Nanobody edits against a Rikenellaceae riboflavin kinase

The target was riboflavin kinase from Rikenellaceae.

Target sequence: MVVEGTVTEGRRLGRELGFPTANIPVPDDFPAEDGVYEAWAETDDGARYRAMSNLGRNPSVGTTERRLETHLFGFDGTLYGRVLRVELGCRIRGERVFASLGELRAQIERDKRTILNLR

Starting nanobody (VHH), numbered sequentially along the chain: QVQLQESGGGLVQPGSSLRLSCAASGFTFSKFDMAWVRQAPGKGPEWVSSIDDDGSDAWYATSVKGRFSISRDNPSKTLYLQMNSLRPEDSAVYYCARIIYREFKSPVDYRGQGTQVTVSS

A model of the two together, with the target as the first chain:
Amino acid sequence: MVVEGTVTEGRRLGRELGFPTANIPVPDDFPAEDGVYEAWAETDDGARYRAMSNLGRNPSVGTTERRLETHLFGFDGTLYGRVLRVELGCRIRGERVFASLGELRAQIERDKRTILNLR
Amino acid sequence: QVQLQESGGGLVQPGSSLRLSCAASGFTFSKFDMAWVRQAPGKGPEWVSSIDDDGSDAWYATSVKGRFSISRDNPSKTLYLQMNSLRPEDSAVYYCARIIYREFKSPVDYRGQGTQVTVSS
Repeated sequence: MVVEGTVTEGRRLGRELGFPTANIPVPDDFPAEDGVYEAWAETDDGARYRAMSNLGRNPSVGTTERRLETHLFGFDGTLYGRVLRVELGCRIRGERVFASLGELRAQIERDKRTILNLR
Repeated sequence: QVQLQESGGGLVQPGSSLRLSCAASGFTFSKFDMAWVRQAPGKGPEWVSSIDDDGSDAWYATSVKGRFSISRDNPSKTLYLQMNSLRPEDSAVYYCARIIYREFKSPVDYRGQGTQVTVSS
């Protein structure tokens, strides 16, 4: 499954965790379950990155719209305003809540290891 | 049920210090990051400070850094905010908050009823 769109600004939390994200709006009826996915991302200059994506809803500040939030492994720079093409692979888990920033960071690091070991 | 009870507010002069306390119950306090949030009349909520679950790391808003100190005592299930060099712009209702994190999204919080801090000359 492929999602393509113009990247909107990522959330500050991702940058503080060391996992900045590129965010793309997704139609409410997009035929995939919400959750965390392995992915490949292609930037508009043709470069291709292994990635992880969260498909879900963002309840912050007046929006409940569905979004794909993608972290590109090894990417350094900004994608805001650029077109990104994301190819979703397997869903590796559902969305979760976390009591501490440390627990969230540890889960994201486990997810990254899982994804890198799939290929 | 999650309960957060703030105390220690009051009316003070600029330059004074206050120590706020928050008694927590109804959840495993030592598992959660905690925060202080304040709200002045006619303004939206403003994050003040956060502290991680074991108290080893703390974060501060730029407007309070160097003046405020957050701490916690996990055995007594109590969160603290030491406020030094208070200014009139620090006047607000201060809320103790339990933080819930989600993947790549803004955190959400559960807040107590708040304690009023008024700094006036």

All structures and binding effects here were predicted by computation, and none was measured.

The first design, Y101F in the binder's CDR3, was predicted to be very harmful. In the parent, the best design so far, Y101 lay against target L13, F98, A99, S100, L101 and L104, and its backbone hydrogen-bonded to that of F98. Phenylalanine lacks only the hydroxyl, yet no reliable binding pose emerged, which these contacts did not explain.

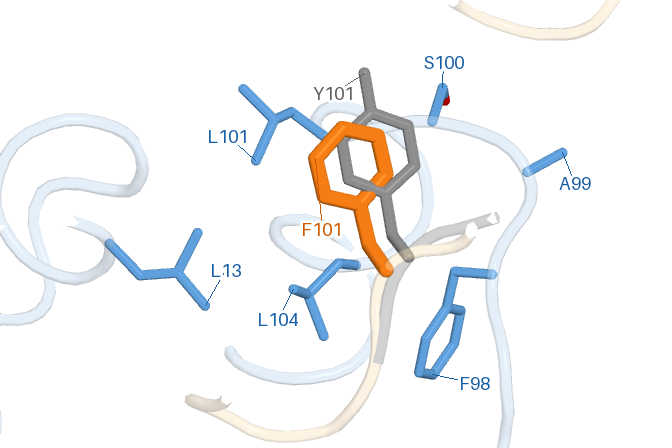
Binder Y101F beside target L13, F98 and L104, with the old side chain gray, the new one orange and target residues blue. These views use one predicted model apiece and draw its polar contacts as dashes; some don't hold up in repeat predictions, and the text doesn't count them.

Y101W was also far inferior to the parent by the score. Tryptophan kept the position aromatic, but the binder could not be placed with confidence. Its larger ring may have fitted poorly between target L13 and the F98 to L104 stretch.

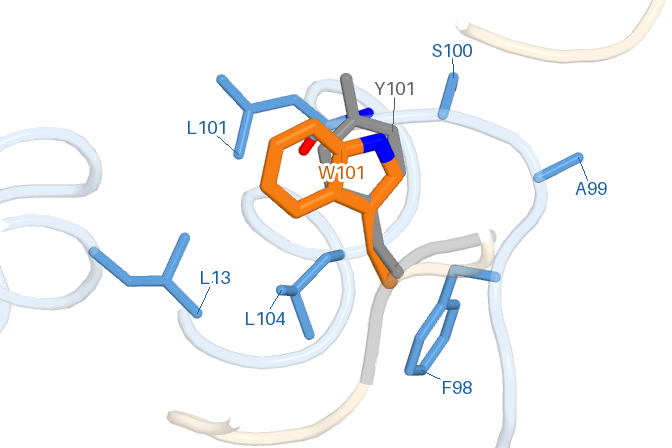
Binder Y101W among target L13, F98, L101 and L104.

For D33N, in CDR1, the predicted effect was strongly negative. Binder D33 had paired backbones with target A99, rested on S100 and hydrogen-bonded to the backbone of L101. Asparagine is similar in size but neutral, and it left the pose uncertain. Target L101 begins a helical stretch, where exposed backbone NH groups may favor a carboxylate.

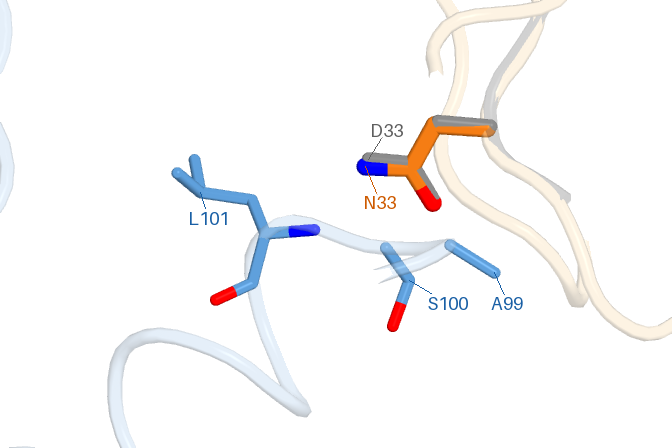
Binder D33N laid onto the parent's pose, with target A99, S100 and L101.

Y101I was predicted to be very harmful and yielded no dependable complex. Isoleucine is hydrophobic, but its short, branched shape probably could not replace the broad tyrosine ring against target F98 and the nearby leucines.

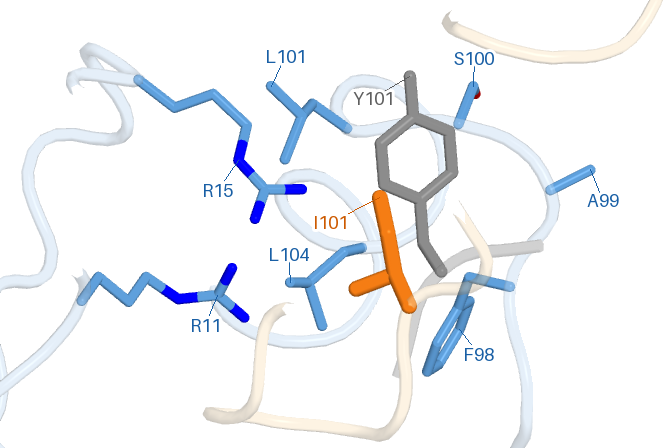
Binder Y101I with target R11, R15, F98, L101 and L104.

Y101R had a large negative predicted effect, again without a trustworthy pose. Arginine put a flexible, charged side chain where tyrosine had met a largely nonpolar target surface, a likely mismatch.

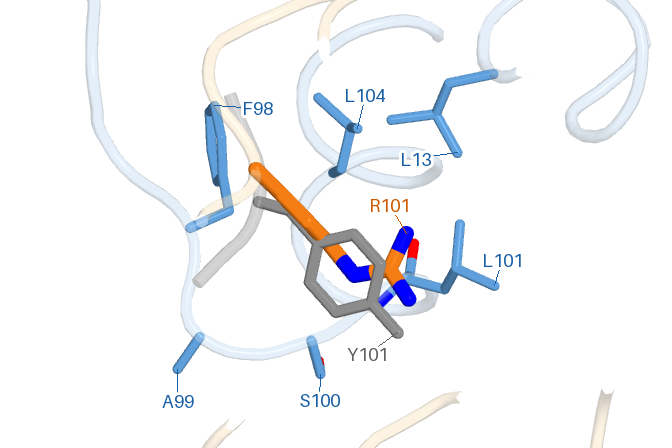
Binder Y101R near target L13, F98, L101 and L104.

By the score, D33W was far inferior to the parent. The binding mode became unclear. A bulky indole presumably could not reproduce the aspartate's close polar fit to the target backbone around S100 and L101.

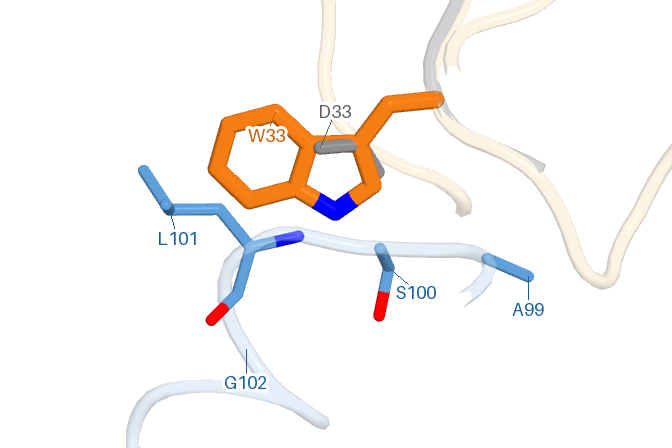
Binder D33W overlaid on the parent's pose, beside target A99 through G102.

W59V, in CDR2, was predicted to be very harmful. Binder W59 had leaned on target L101, and with valine the complex was no longer confidently modelled. The smaller side chain may have been unable to reach that leucine.

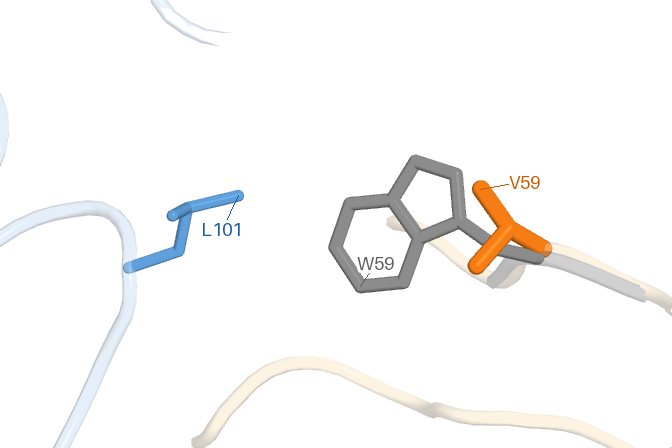
Binder W59V placed on the parent's pose, next to target L101.

The predicted effect of K105E, in CDR3, was strongly negative. Binder K105 had touched target N58 and formed salt bridges with E69 and E95. No convincing pose remained after the charge reversal, plausibly because those glutamates now repelled the side chain.

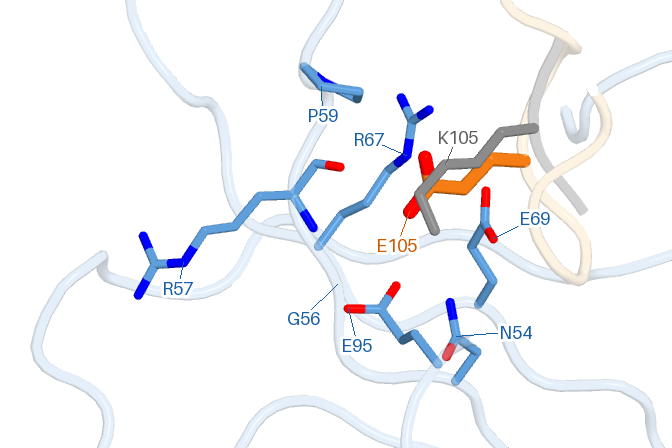
Binder K105E with target R57, R67, E69 and E95.

D53N, in CDR2, was predicted to be helpful, and this design became the parent. Binder D53 had sat against target S100, whereas asparagine only grazed it. No new contact accounted for the gain, though removing a negative charge beside the interface may have contributed.

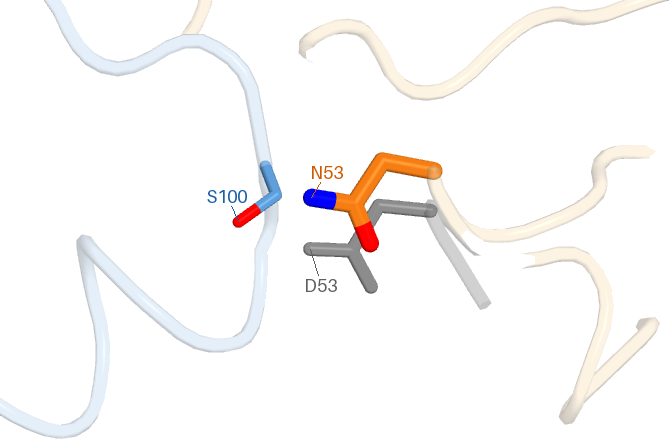
Binder D53N beside target S100.

D33Y, made with N53 in place, was far inferior by the score. Like asparagine and tryptophan, tyrosine gave no reliable pose. All three lacked the carboxylate, suggesting that the target backbone at L101 preferred a small, acidic partner.

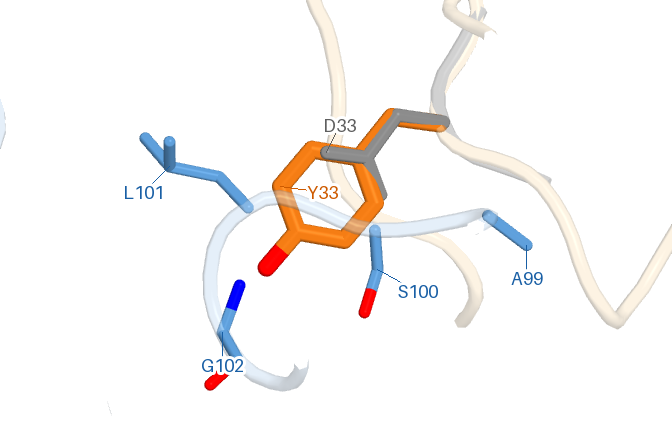
Binder D33Y superimposed on the parent's pose, with target A99 through G102.

E103Y, in CDR3, had a negative predicted effect. Binder E103 had formed a salt bridge with target R93 and a hydrogen bond to the R96 backbone, despite lying near the like-charged E95. Tyrosine instead lay against target V36, N54, R93 and I108 and hydrogen-bonded to D111. Elsewhere, binder W59 gained contact with target L101, binder F104 traded target N54 for F19, and binder K105 lost its salt bridge to target E95. The added packing apparently did not repay the lost charge pairs.

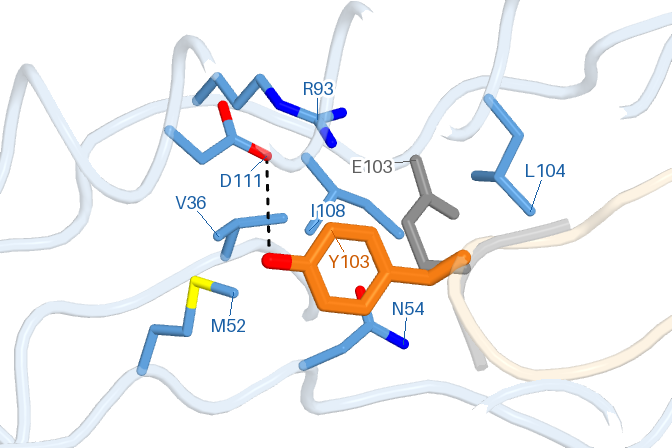
Binder E103Y among target V36, N54, R93, I108 and D111.

Y101V was predicted to be very harmful. The binder could not be positioned reliably, and valine was probably too small to span target L13, F98 and L104. With aromatic, aliphatic and charged replacements all faring badly, the site seemed to favor tyrosine specifically.

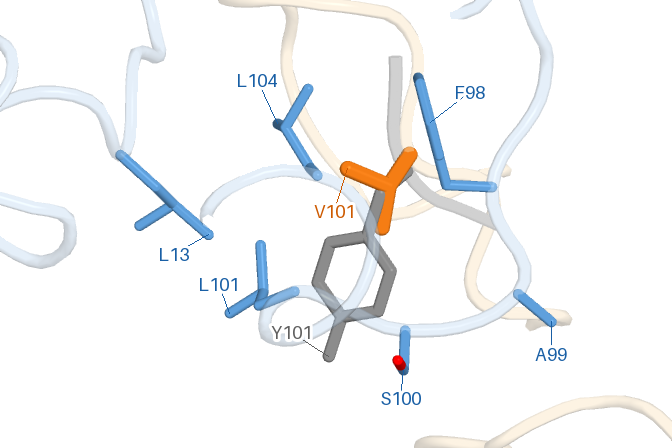
Binder Y101V with target L13, F98, L101 and L104.

R102I, in CDR3, was superior by the score and joined D53N in the new parent. Binder R102 had only brushed several target residues, including R57, R96 and V97, while isoleucine settled against V97. A compact hydrophobic group probably suited that valine better than a positive charge near two target arginines. Binder F104 also exchanged target N54 for F19, and binder K105 gained a hydrogen bond to the target R57 backbone. Binder E103 lost its packing against target R93 but kept the salt bridge, and its charge no longer lay close to that of target E95.

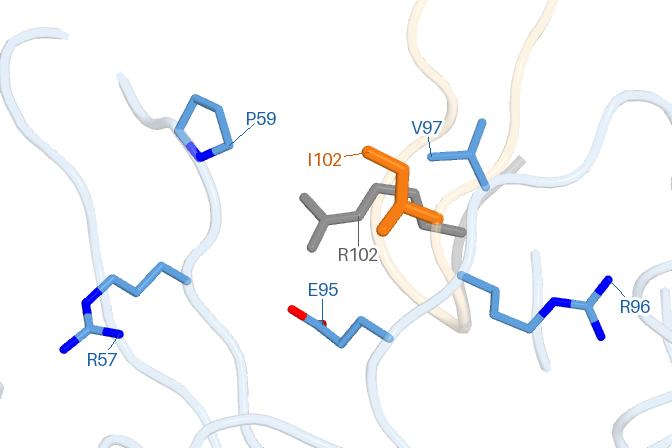
Binder R102I near target R57, E95, R96 and V97.

D57R, in CDR2, was predicted to be harmless but offered no clear gain, so the parent was kept. Binder D57 had no consistent target contact. Arginine came near the like-charged target R105, while binder F104 picked up target G14. These changes may have been minor or may have offset each other.

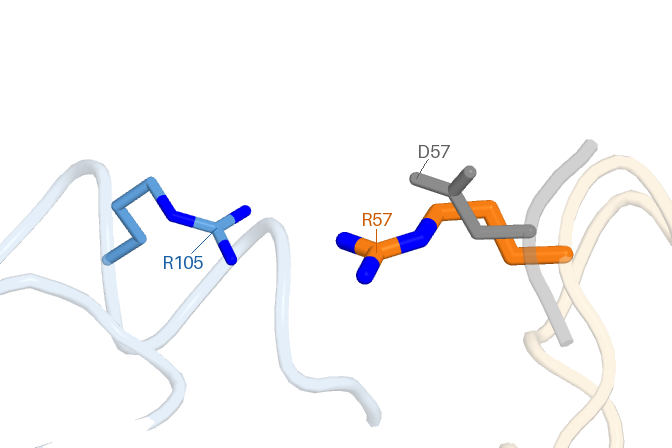
Binder D57R beside target R105.

D33Y was tried again, now alongside N53 and I102, and its predicted effect remained strongly negative. The pose was again uncertain, so the altered CDR3 apparently could not make up for the aspartate's hold on target A99 to L101.

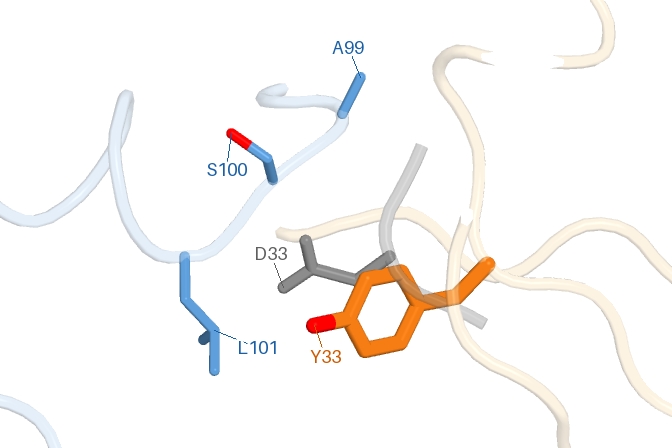
Binder D33Y with target A99, S100 and L101.

F104T, in CDR3, was about level with the parent by the score and was not carried forward. Binder F104 had nestled against target F19, T21, E69 and I108, whereas threonine touched G14 and hydrogen-bonded to E69. Binder E103 gained a backbone pairing with target R96, but binder Y101 and I102 lost contact with target L104 and V97, respectively. New hydrogen bonds may have balanced the lost packing.

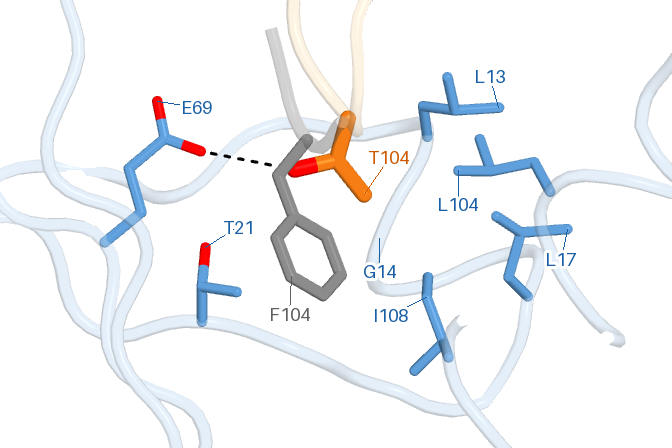
Binder F104T among target G14, T21, E69 and I108.

S106G, in CDR3, was predicted to be harmful. Binder S106 had hydrogen-bonded to target R11, which glycine scarcely reached. The missing hydroxyl was the likely cause, perhaps together with a more flexible loop.

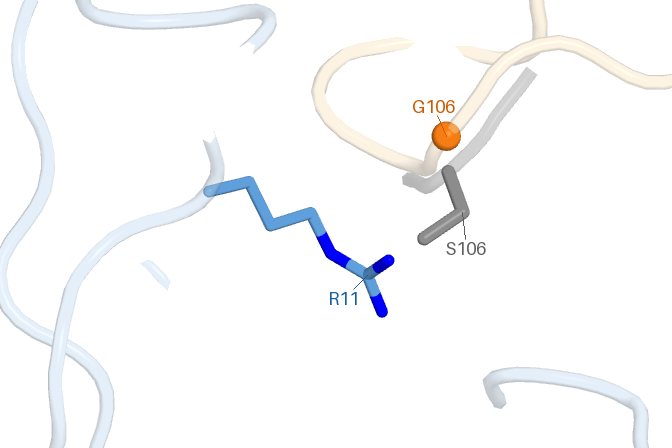
Binder S106G next to target R11.

F32V, in CDR1, was inferior to the parent by the score. The ring of binder F32 had rested on target A99, while valine made only glancing contact, probably because it was too short.

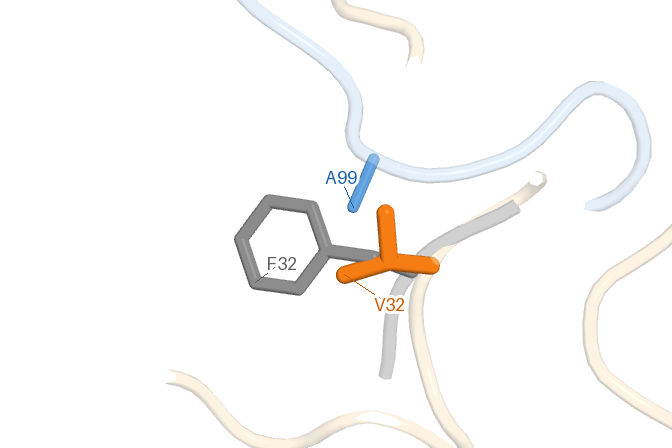
Binder F32V next to target A99.

The best design overall carried D53N and R102I. It was far superior to the start by the score, and its interface was predicted with moderate confidence.

Final sequence: QVQLQESGGGLVQPGSSLRLSCAASGFTFSKFDMAWVRQAPGKGPEWVSSIDNDGSDAWYATSVKGRFSISRDNPSKTLYLQMNSLRPEDSAVYYCARIIYIEFKSPVDYRGQGTQVTVSS

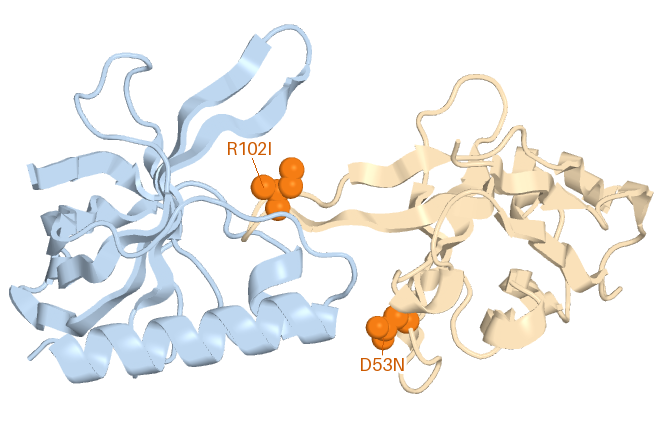
The whole final complex, with the target pale blue, the binder pale orange and the D53N and R102I side chains as orange spheres.

The predictions favored a binder that held the target's V97 to L104 stretch. That meant tyrosine at binder position 101 against target F98 and the surrounding leucines, aspartate at 33 for the target backbone at A99 and L101, and phenylalanine at 32 over target A99. Hydrophobic I100 and I102 in the binder covered target V97, and neutral N53 rested on target S100 in the final model. The favored polar pairs were binder E103 with target R93, binder K105 with target E95, and binder S106 with target R11.

Binder position 104 tolerated threonine, and 57 tolerated arginine. The predictions argued against replacing binder Y101 or D33, even conservatively, and against reversing the charge at 105, putting tyrosine at 103 or removing the hydroxyl at 106. They also disfavored shrinking binder F32 or W59 to valine, although W59 was not a steady contact in the final complex.